Q: The target is adenylate kinase isoenzyme 1: LRLKLKLASVSGQGFHMPTTGTQCEKIVQKYGYTHLSTGDLLRAEVSSGSARGKMLSEIMEKGQLVPLETVLDMLRDAMVAKVDTSKGFLIDGYPREVKQGEEFERKIGQPTLLLYVDAGPETMTKRLLKRGETSGRVDDNEETIKKRLETYYKATEPVIAFYEKRGIVRKVNAEGSVDDVFSQVCTHLDTLK

The starting design is a 63-residue minibinder: EIEERFIALLAEIKRRGLDTDEAYDAFYDFFVELMEELGDPEEFMQMFYYNYFQLELFLAYNQ

Predicted complex (target, then binder):
């Protein structure tokens, strides 16, 4: 019973992805999944005044980093609270790399599907060129940007490979319209039983 | 040492009141410096995504 829950995770490139929140909203509306965002869970825990919320507030006010175990505990608790009524879970923003994925599997379980949202090199090139205009860096030209993108994509290959070994990765090309991206998302989610 | 530098970046983001786009731009600058200092792609990727995850939590808390 605990392993029957549909667990979809949305993960993107390392840059801000403007359509990810919109896609999660559309997924919830169409499929009725319980949407869990690590940021939302953090804010809710702090607002509740719980002992964990007070601990998190102290950590954050001191400018310290949030323990991964605490985030996983919050995710698990939220899933347990909804396990009897949920049609499935949509995890937003977690996992993003191998260690996070390993800890998630150990503490909670393997995701049914991982939607990997890829903004693509054109979008990333445009963002980096815009940064060069505002930062004043003289060597932010197209050739330098392409080389940095190659380094970035090479560094992300182990993360993708980790999840591809599990057979659960579904790639989504984020360069289209919101509706084009959502159509791809639906194609993948419709494969779930 | 790198953790201390990232914590200092978060403090600067808060002190300056940077919005989400500005915060990610500052994180990108930190990321570029880190990439140039680290020669190992796996070490770089681990540091990048861990700090990115922490940045998202920081922004959620402070916004």
């Amino acid at each position: 019973l605990r392993l029957k829950l549909k667990l979809a995770s949305v993960s993107g490139q390392g840059f801000h992805m403007p359509t990810t929140g919109t896609q999660c909203e559309k997924i919830v509306q169409k499929y009725g999944y319980t949407h869990l965002s690590t940021g939302d869970l953090l804010r809710a825990e702090v607002s509740s005044g719980s002992a964990r919320g007070k601990m998190l507030s102290e950590i954050m006010e001191k400018g310290q980093l949030v323990p991964l175990e605490t985030v996983l505990d919050m995710l698990r608790d939220a899933m347990v609270a909804k396990v009897d009524t949920s049609k499935g879970f949509l995890i937003d923003g977690y996992p993003r790399e191998v260690k996070q994925g390993e800890e998630f599997e150990r503490k909670i379980g393997q995701p049914t599907l991982l939607l990997y949202v890829d903004a693509g090199p054109e979008t990333m090139t445009k963002r980096l060129l815009k940064r060069g205009e505002t930062s004043g860096r003289v060597d932010d030209n197209e050739e330098t940007i392409k080389k940095r993108l190659e380094t970035y994509y090479k560094a992300t290959e182990p993360v993708i490979a980790f999840y591809e070994k599990r057979g659960i990765v579904r790639k989504v090309n984020a360069e289209g319209s919101v509706d084009d991206v959502f159509s791809q998302v639906c194609t993948h989610l419709d494969t779930l039983k | 040492e790198i953790e201390e530098r990232f914590i200092a970046l978060l403090a600067e983001i808060k002190r300056r009141g940077l919005d989400t786009d500005e915060a990610y731009d500052a994180f990108y600058d930190f990321f570029v410096e880190l990439m140039e200092e680290l020669g190992d792609p796996e070490e770089f990727m681990q540091m990048f995504y861990y700090n990115y995850f922490q940045l998202e939590l920081f922004l959620a808390y402070n916004q």

How does it sit on the target?

A: Its third helix makes most of the contacts, running from target Ala155 past target Arg96 to target Leu42 and Met60. The first helix leans on target Leu65, and the second meets target His16 and Arg148. All structures and binding effects here are computed rather than measured.

Q: What does Asp29→His/Leu57→Pro/Ala60→Met do to the binder?

A: Asp29 has no lasting contact, Leu57 rests against target Thr38, Leu42 and Val66, and Ala60 meets target Gly39 and Arg43. Predicted binding is far weaker, and no reliable pose emerges. Proline plausibly disrupts the third helix, though the changes are not separated. The start remains the template, the best design so far, on which each step builds.

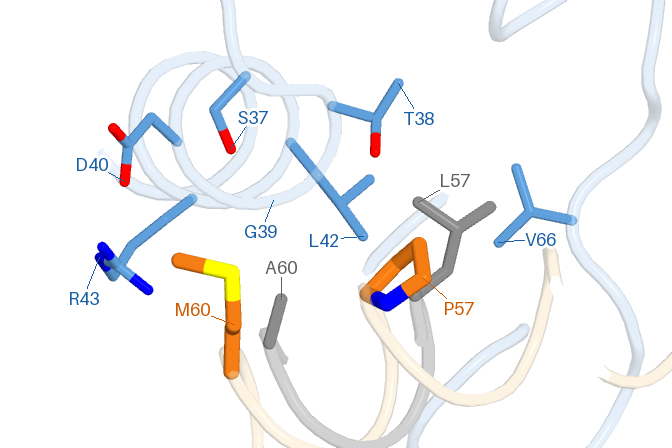
Leu57→Pro/Ala60→Met near target Gly39, Leu42 and Val66, with old side chains gray, new ones orange and target residues blue. Each close-up shows one of several predicted models, with close polar atoms joined by dashes; the text goes by what most predictions agree on, which may be fewer bonds.

Q: And Leu57→Ala alone?

A: This shortens the side chain lying against target Thr38, Leu42 and Val66. The modelled interaction gets weaker, so leucine stays. Alanine only grazes target Leu42, Met60 and Val66, probably leaving this hydrophobic patch underfilled.

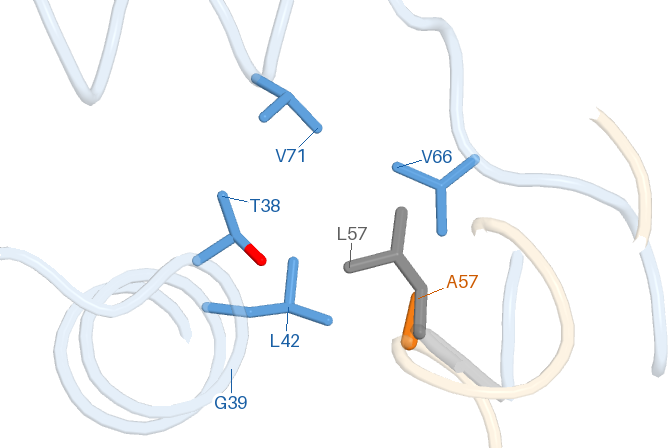
Leu57→Ala beside target Thr38, Leu42 and Val66.

Q: What about Tyr49→Gly/Tyr52→Ser?

A: Both third-helix tyrosines touch target Arg96. Tyr49 also hydrogen-bonds to target Tyr152, while Tyr52 meets target Gly14. Predicted binding is stronger, and this becomes the template. Gly49 makes little contact, but Ser52 hydrogen-bonds to target Arg96 through both backbone and side chain. The pair may relieve crowding around that arginine.

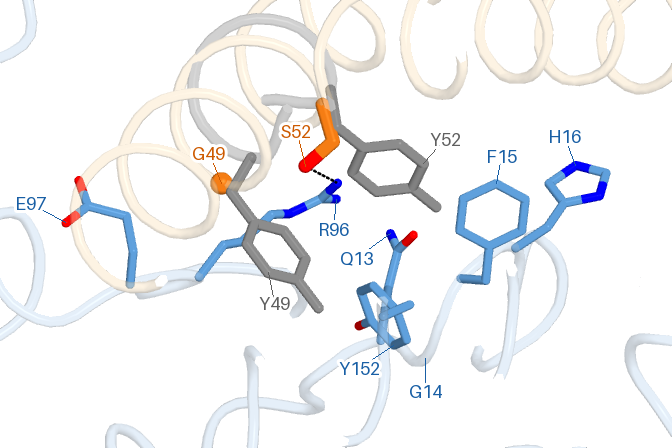
Tyr49→Gly/Tyr52→Ser near target Gly14, Arg96 and Tyr152.

Q: How does Phe53→Asp fare?

A: The ring, midway along the third helix, contacts target Thr38, Val71 and Tyr94. The change is predicted to be damaging and is dropped. Aspartate forms a salt bridge with target Arg96 and a hydrogen bond with target Gln100, but these may not repay the cost of stripping water from a charge in partly hydrophobic surroundings.

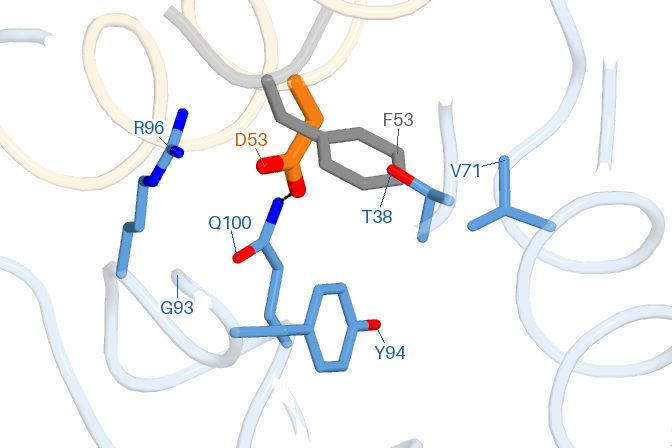
Phe53→Asp among target Tyr94, Arg96 and Gln100.

Q: And Met45→Ser, earlier in that helix?

A: Methionine lies against target Ala155 and Thr156. Predicted binding is improved, and serine is kept. It hydrogen-bonds to the backbone of target Ala155 and touches target Pro158, suggesting that a short polar group fits closely here.

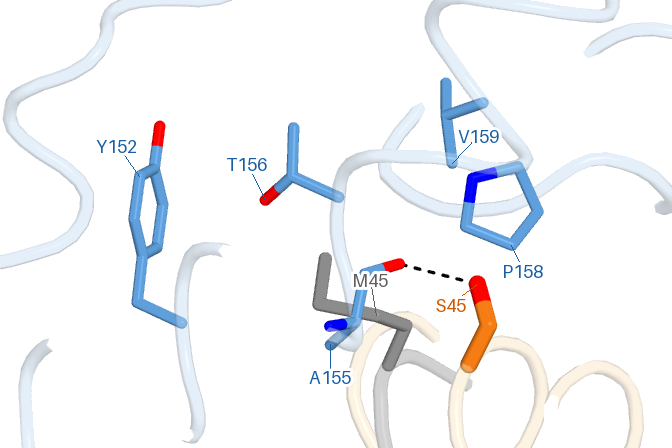
Met45→Ser beside target Ala155, Thr156 and Pro158.

Q: What happens with Asp21→Gln/Phe31→Tyr/Met35→His in the second helix?

A: Asp21 forms a salt bridge with target Arg131, Phe31 grazes target Thr151, and Met35 touches target Lys154. Predicted binding is essentially unchanged, so the template stands. Gln21 keeps contact without the salt bridge, while Tyr31 and His35 only brush the target. That charge pair may contribute little.

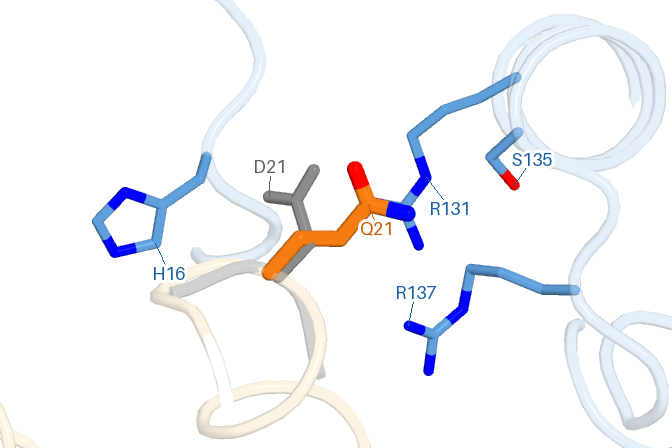
Asp21→Gln near target His16 and Arg131.

Q: What does Phe53→Gln do?

A: It replaces the ring against target Thr38, Val71 and Tyr94. The modelled interaction gets stronger, and Gln53 joins the template. It hydrogen-bonds to target Thr38 and touches target Arg96, while binder Glu56 gains hydrogen bonds to target Thr38 and Gly39. Glutamine probably reaches polar partners without the cost of burying a charge.

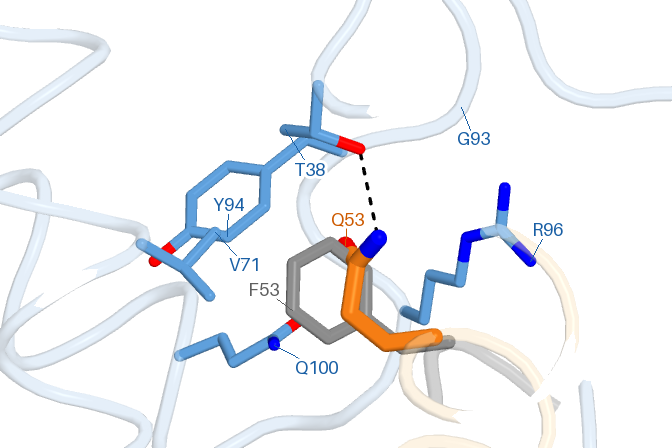
Phe53→Gln among target Thr38, Tyr94 and Arg96.

Q: And Pro41→Val?

A: This proline, early in the third helix, has no persistent target contact. The change is predicted to be tolerated but is not kept. Valine merely skims target Lys154 and Pro158, apparently too lightly to matter.

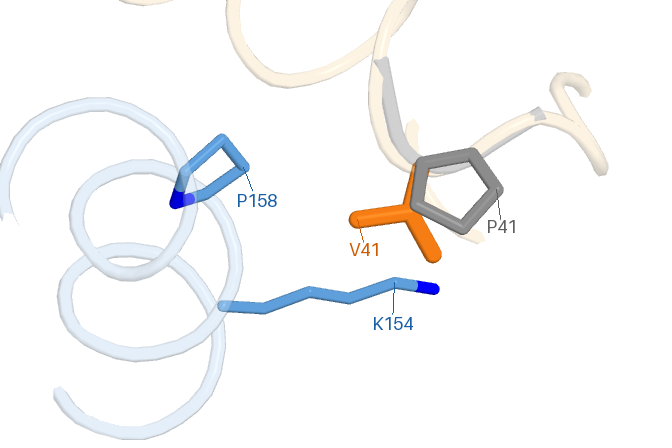
Pro41→Val near target Lys154 and Pro158.

Q: What about Tyr50→Gly in the same helix?

A: Tyr50 lies on target Leu65 and Leu68. Predicted binding is about the same, and tyrosine stays. Glycine loses that packing, while binder Tyr28 gains a hydrogen bond to the backbone of target Gly14, which might compensate.

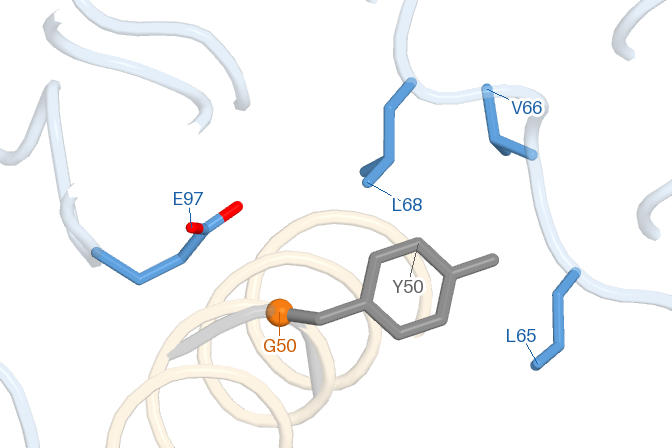
Tyr50→Gly beside target Leu65, Leu68 and Glu97.

Q: And Leu10→Val in the first helix?

A: Leu10 just brushes target Leu65. This step leaves predicted binding effectively unchanged, and the template with it. Valine has no lasting contact, suggesting that the original one adds little.

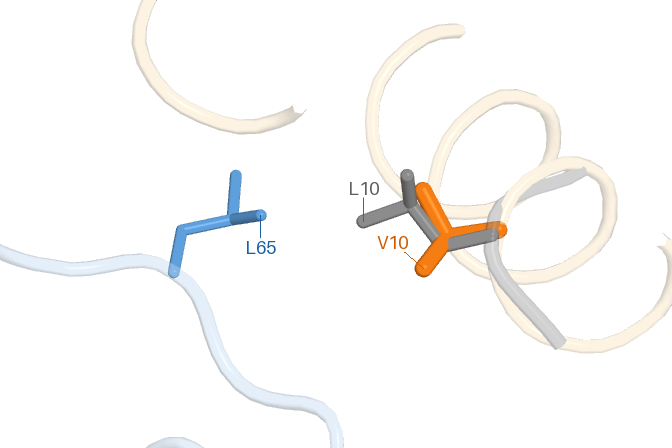
Leu10→Val near target Leu65.

Q: How does Phe6→Asp/Glu56→Asp/Tyr61→Arg fare?

A: Phe6, in the first helix, grazes target Leu65. In the third, Glu56 forms a salt bridge with target Arg96, and Tyr61 lies across target Val46, Ser57, Met60 and Glu61. Predicted binding is sharply reduced, and the set is discarded. No dependable pose remains to explain why, though shortening the acid and removing the aromatic ring at 61 could both contribute.

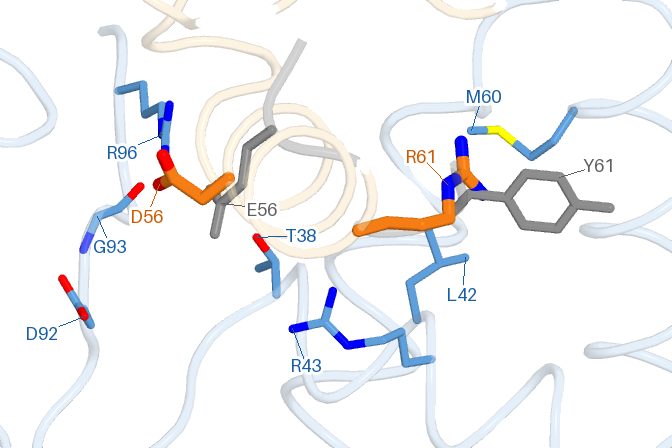
Glu56→Asp/Tyr61→Arg, overlaid on the template's pose, near target Thr38, Met60 and Arg96.

Q: What comes of Met35→Asp/Phe48→Met/Gln53→Leu?

A: Met35 touches target Glu150 and Lys154, Phe48 in the third helix meets target Thr151, Tyr152 and Ala155, and Gln53 hydrogen-bonds to target Thr38. The combination is predicted to be tolerated, without replacing the template. Asp35 forms a salt bridge with target Lys154, Met48 loses target Tyr152, and Leu53 trades hydrogen bonding for packing against target Val71 and Tyr94. Gains and losses may cancel.

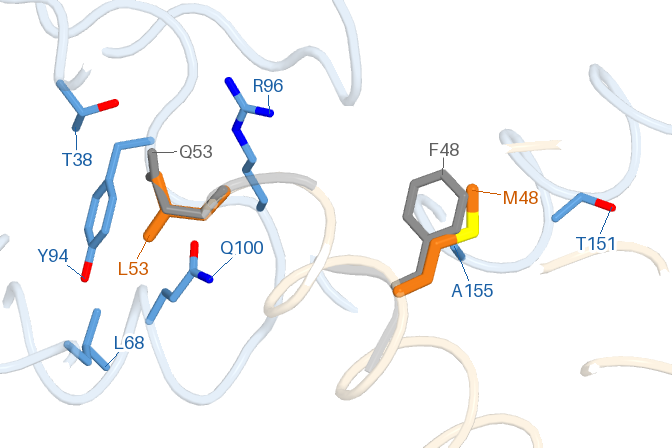
Phe48→Met/Gln53→Leu near target Thr38, Tyr94, Thr151 and Ala155.

Q: And Phe31→Met/Met35→Asp/Gln46→Tyr?

A: Phe31 brushes target Thr151, Met35 meets target Glu150 and Lys154, and Gln46 in the third helix skims target Glu97. Predicted binding is stronger, and all three carry forward. Met31 remains peripheral, Asp35 pairs with target Lys154, and Tyr46 spreads against target Glu97 and Lys99. The charge pair and broader packing may both help, but neither is isolated.

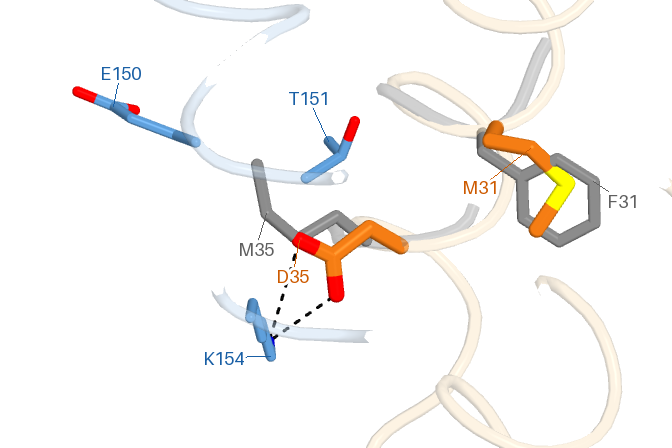
Phe31→Met/Met35→Asp beside target Glu150, Thr151 and Lys154.

Q: What does Asp21→Asn do?

A: It neutralizes the acid paired with target Arg131. Predicted binding is practically unchanged, so aspartate stays. Asparagine hydrogen-bonds to the same arginine, again suggesting that the charge is dispensable.

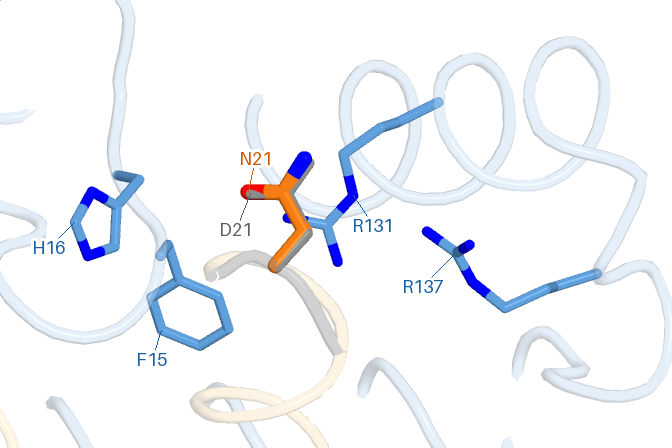
Asp21→Asn near target His16 and Arg131.

Q: What about Thr20→Leu/Ser52→Asp/Leu57→Gln?

A: Thr20, in the second helix, touches target His16, Ser52 hydrogen-bonds to target Arg96, and Leu57 covers target Thr38, Leu42 and Val66. The modelled interaction gets weaker, and the template holds. Asp52 gains a salt bridge to target Arg96 and Gln57 bonds to the backbone of target Val66, but Leu20 loses contact, and binder Glu3 and Ile7 leave target Leu65. Lost packing and a polar group in the hydrophobic patch may outweigh the new bonds.

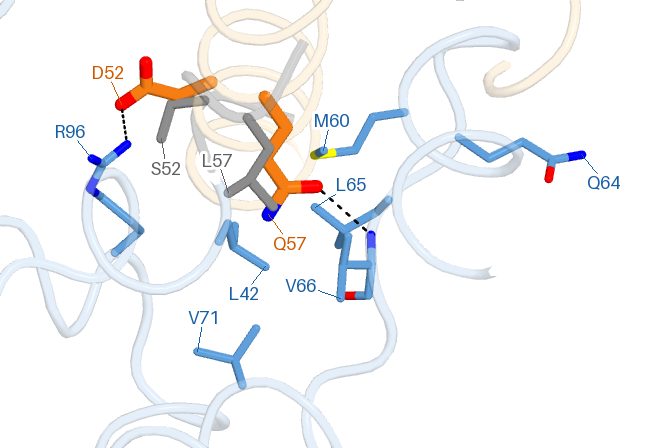
Ser52→Asp/Leu57→Gln near target Leu42, Val66 and Arg96.

Q: And Glu1→Gly/Pro41→Val/Ser52→Arg?

A: Neither the terminal Glu1 nor Pro41 has a lasting contact, while Ser52 bonds to target Arg96. This step is predicted to be advantageous and becomes the template. Gly1 stays free, Val41 touches target Lys154, and Arg52 hydrogen-bonds to the backbone of target Gly14, despite lying close to the like charge of target Arg96. Arginine's reach may help, since valine alone makes little difference on an earlier template, but it is not isolated.

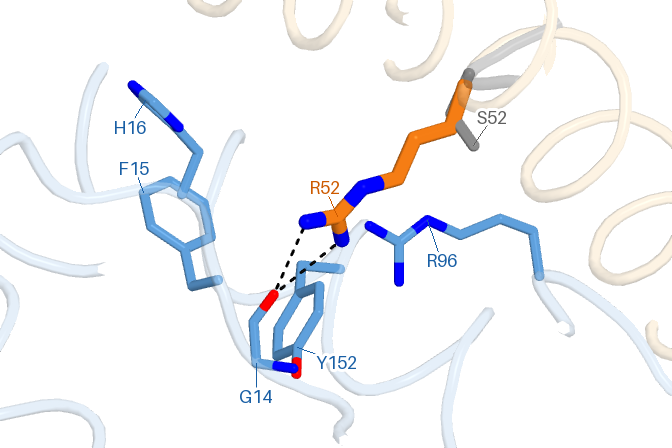
Ser52→Arg beside target Gly14, His16 and Arg96.

Q: Which design is best overall?

A: The template from that step: GIEERFIALLAEIKRRGLDTDEAYDAFYDFMVELDEELGDVEEFSYMFGYNRQQLELFLAYNQ

Its predicted binding is far stronger than the start's, with a confidently modelled interface. It carries Glu1→Gly/Phe31→Met/Met35→Asp/Pro41→Val/Met45→Ser/Gln46→Tyr/Tyr49→Gly/Tyr52→Arg/Phe53→Gln.

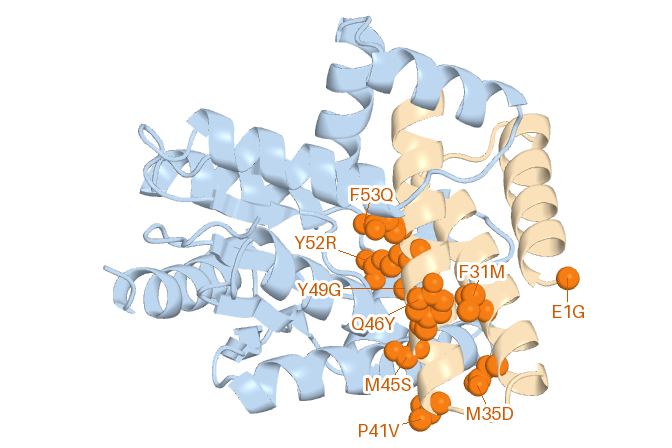
The whole final complex, with the target pale blue, the binder pale orange and side chains that differ from the start as orange spheres.

Q: What does this target want from a binder?

A: The predictions favor an interface carried by the binder's third helix. Single changes support leucine at 57 against target Leu42 and Val66, neutral, polar glutamine at 53 near target Arg96, and small serine at 45 bonding to the target backbone. Glu56 and Tyr61 supply a salt bridge and broad aromatic packing, though neither is varied alone.

Within combinations, the predictions also favor glycine at 49, serine or arginine at 52, tyrosine at 46, and aspartate at 35 facing target Lys154. Binder positions 10, 21 and 50 appear forgiving. The choices to avoid, on these predictions, are aspartate at 53, alanine at 57, and probably proline or a polar side chain there too, even when the change offers a new salt bridge or hydrogen bond.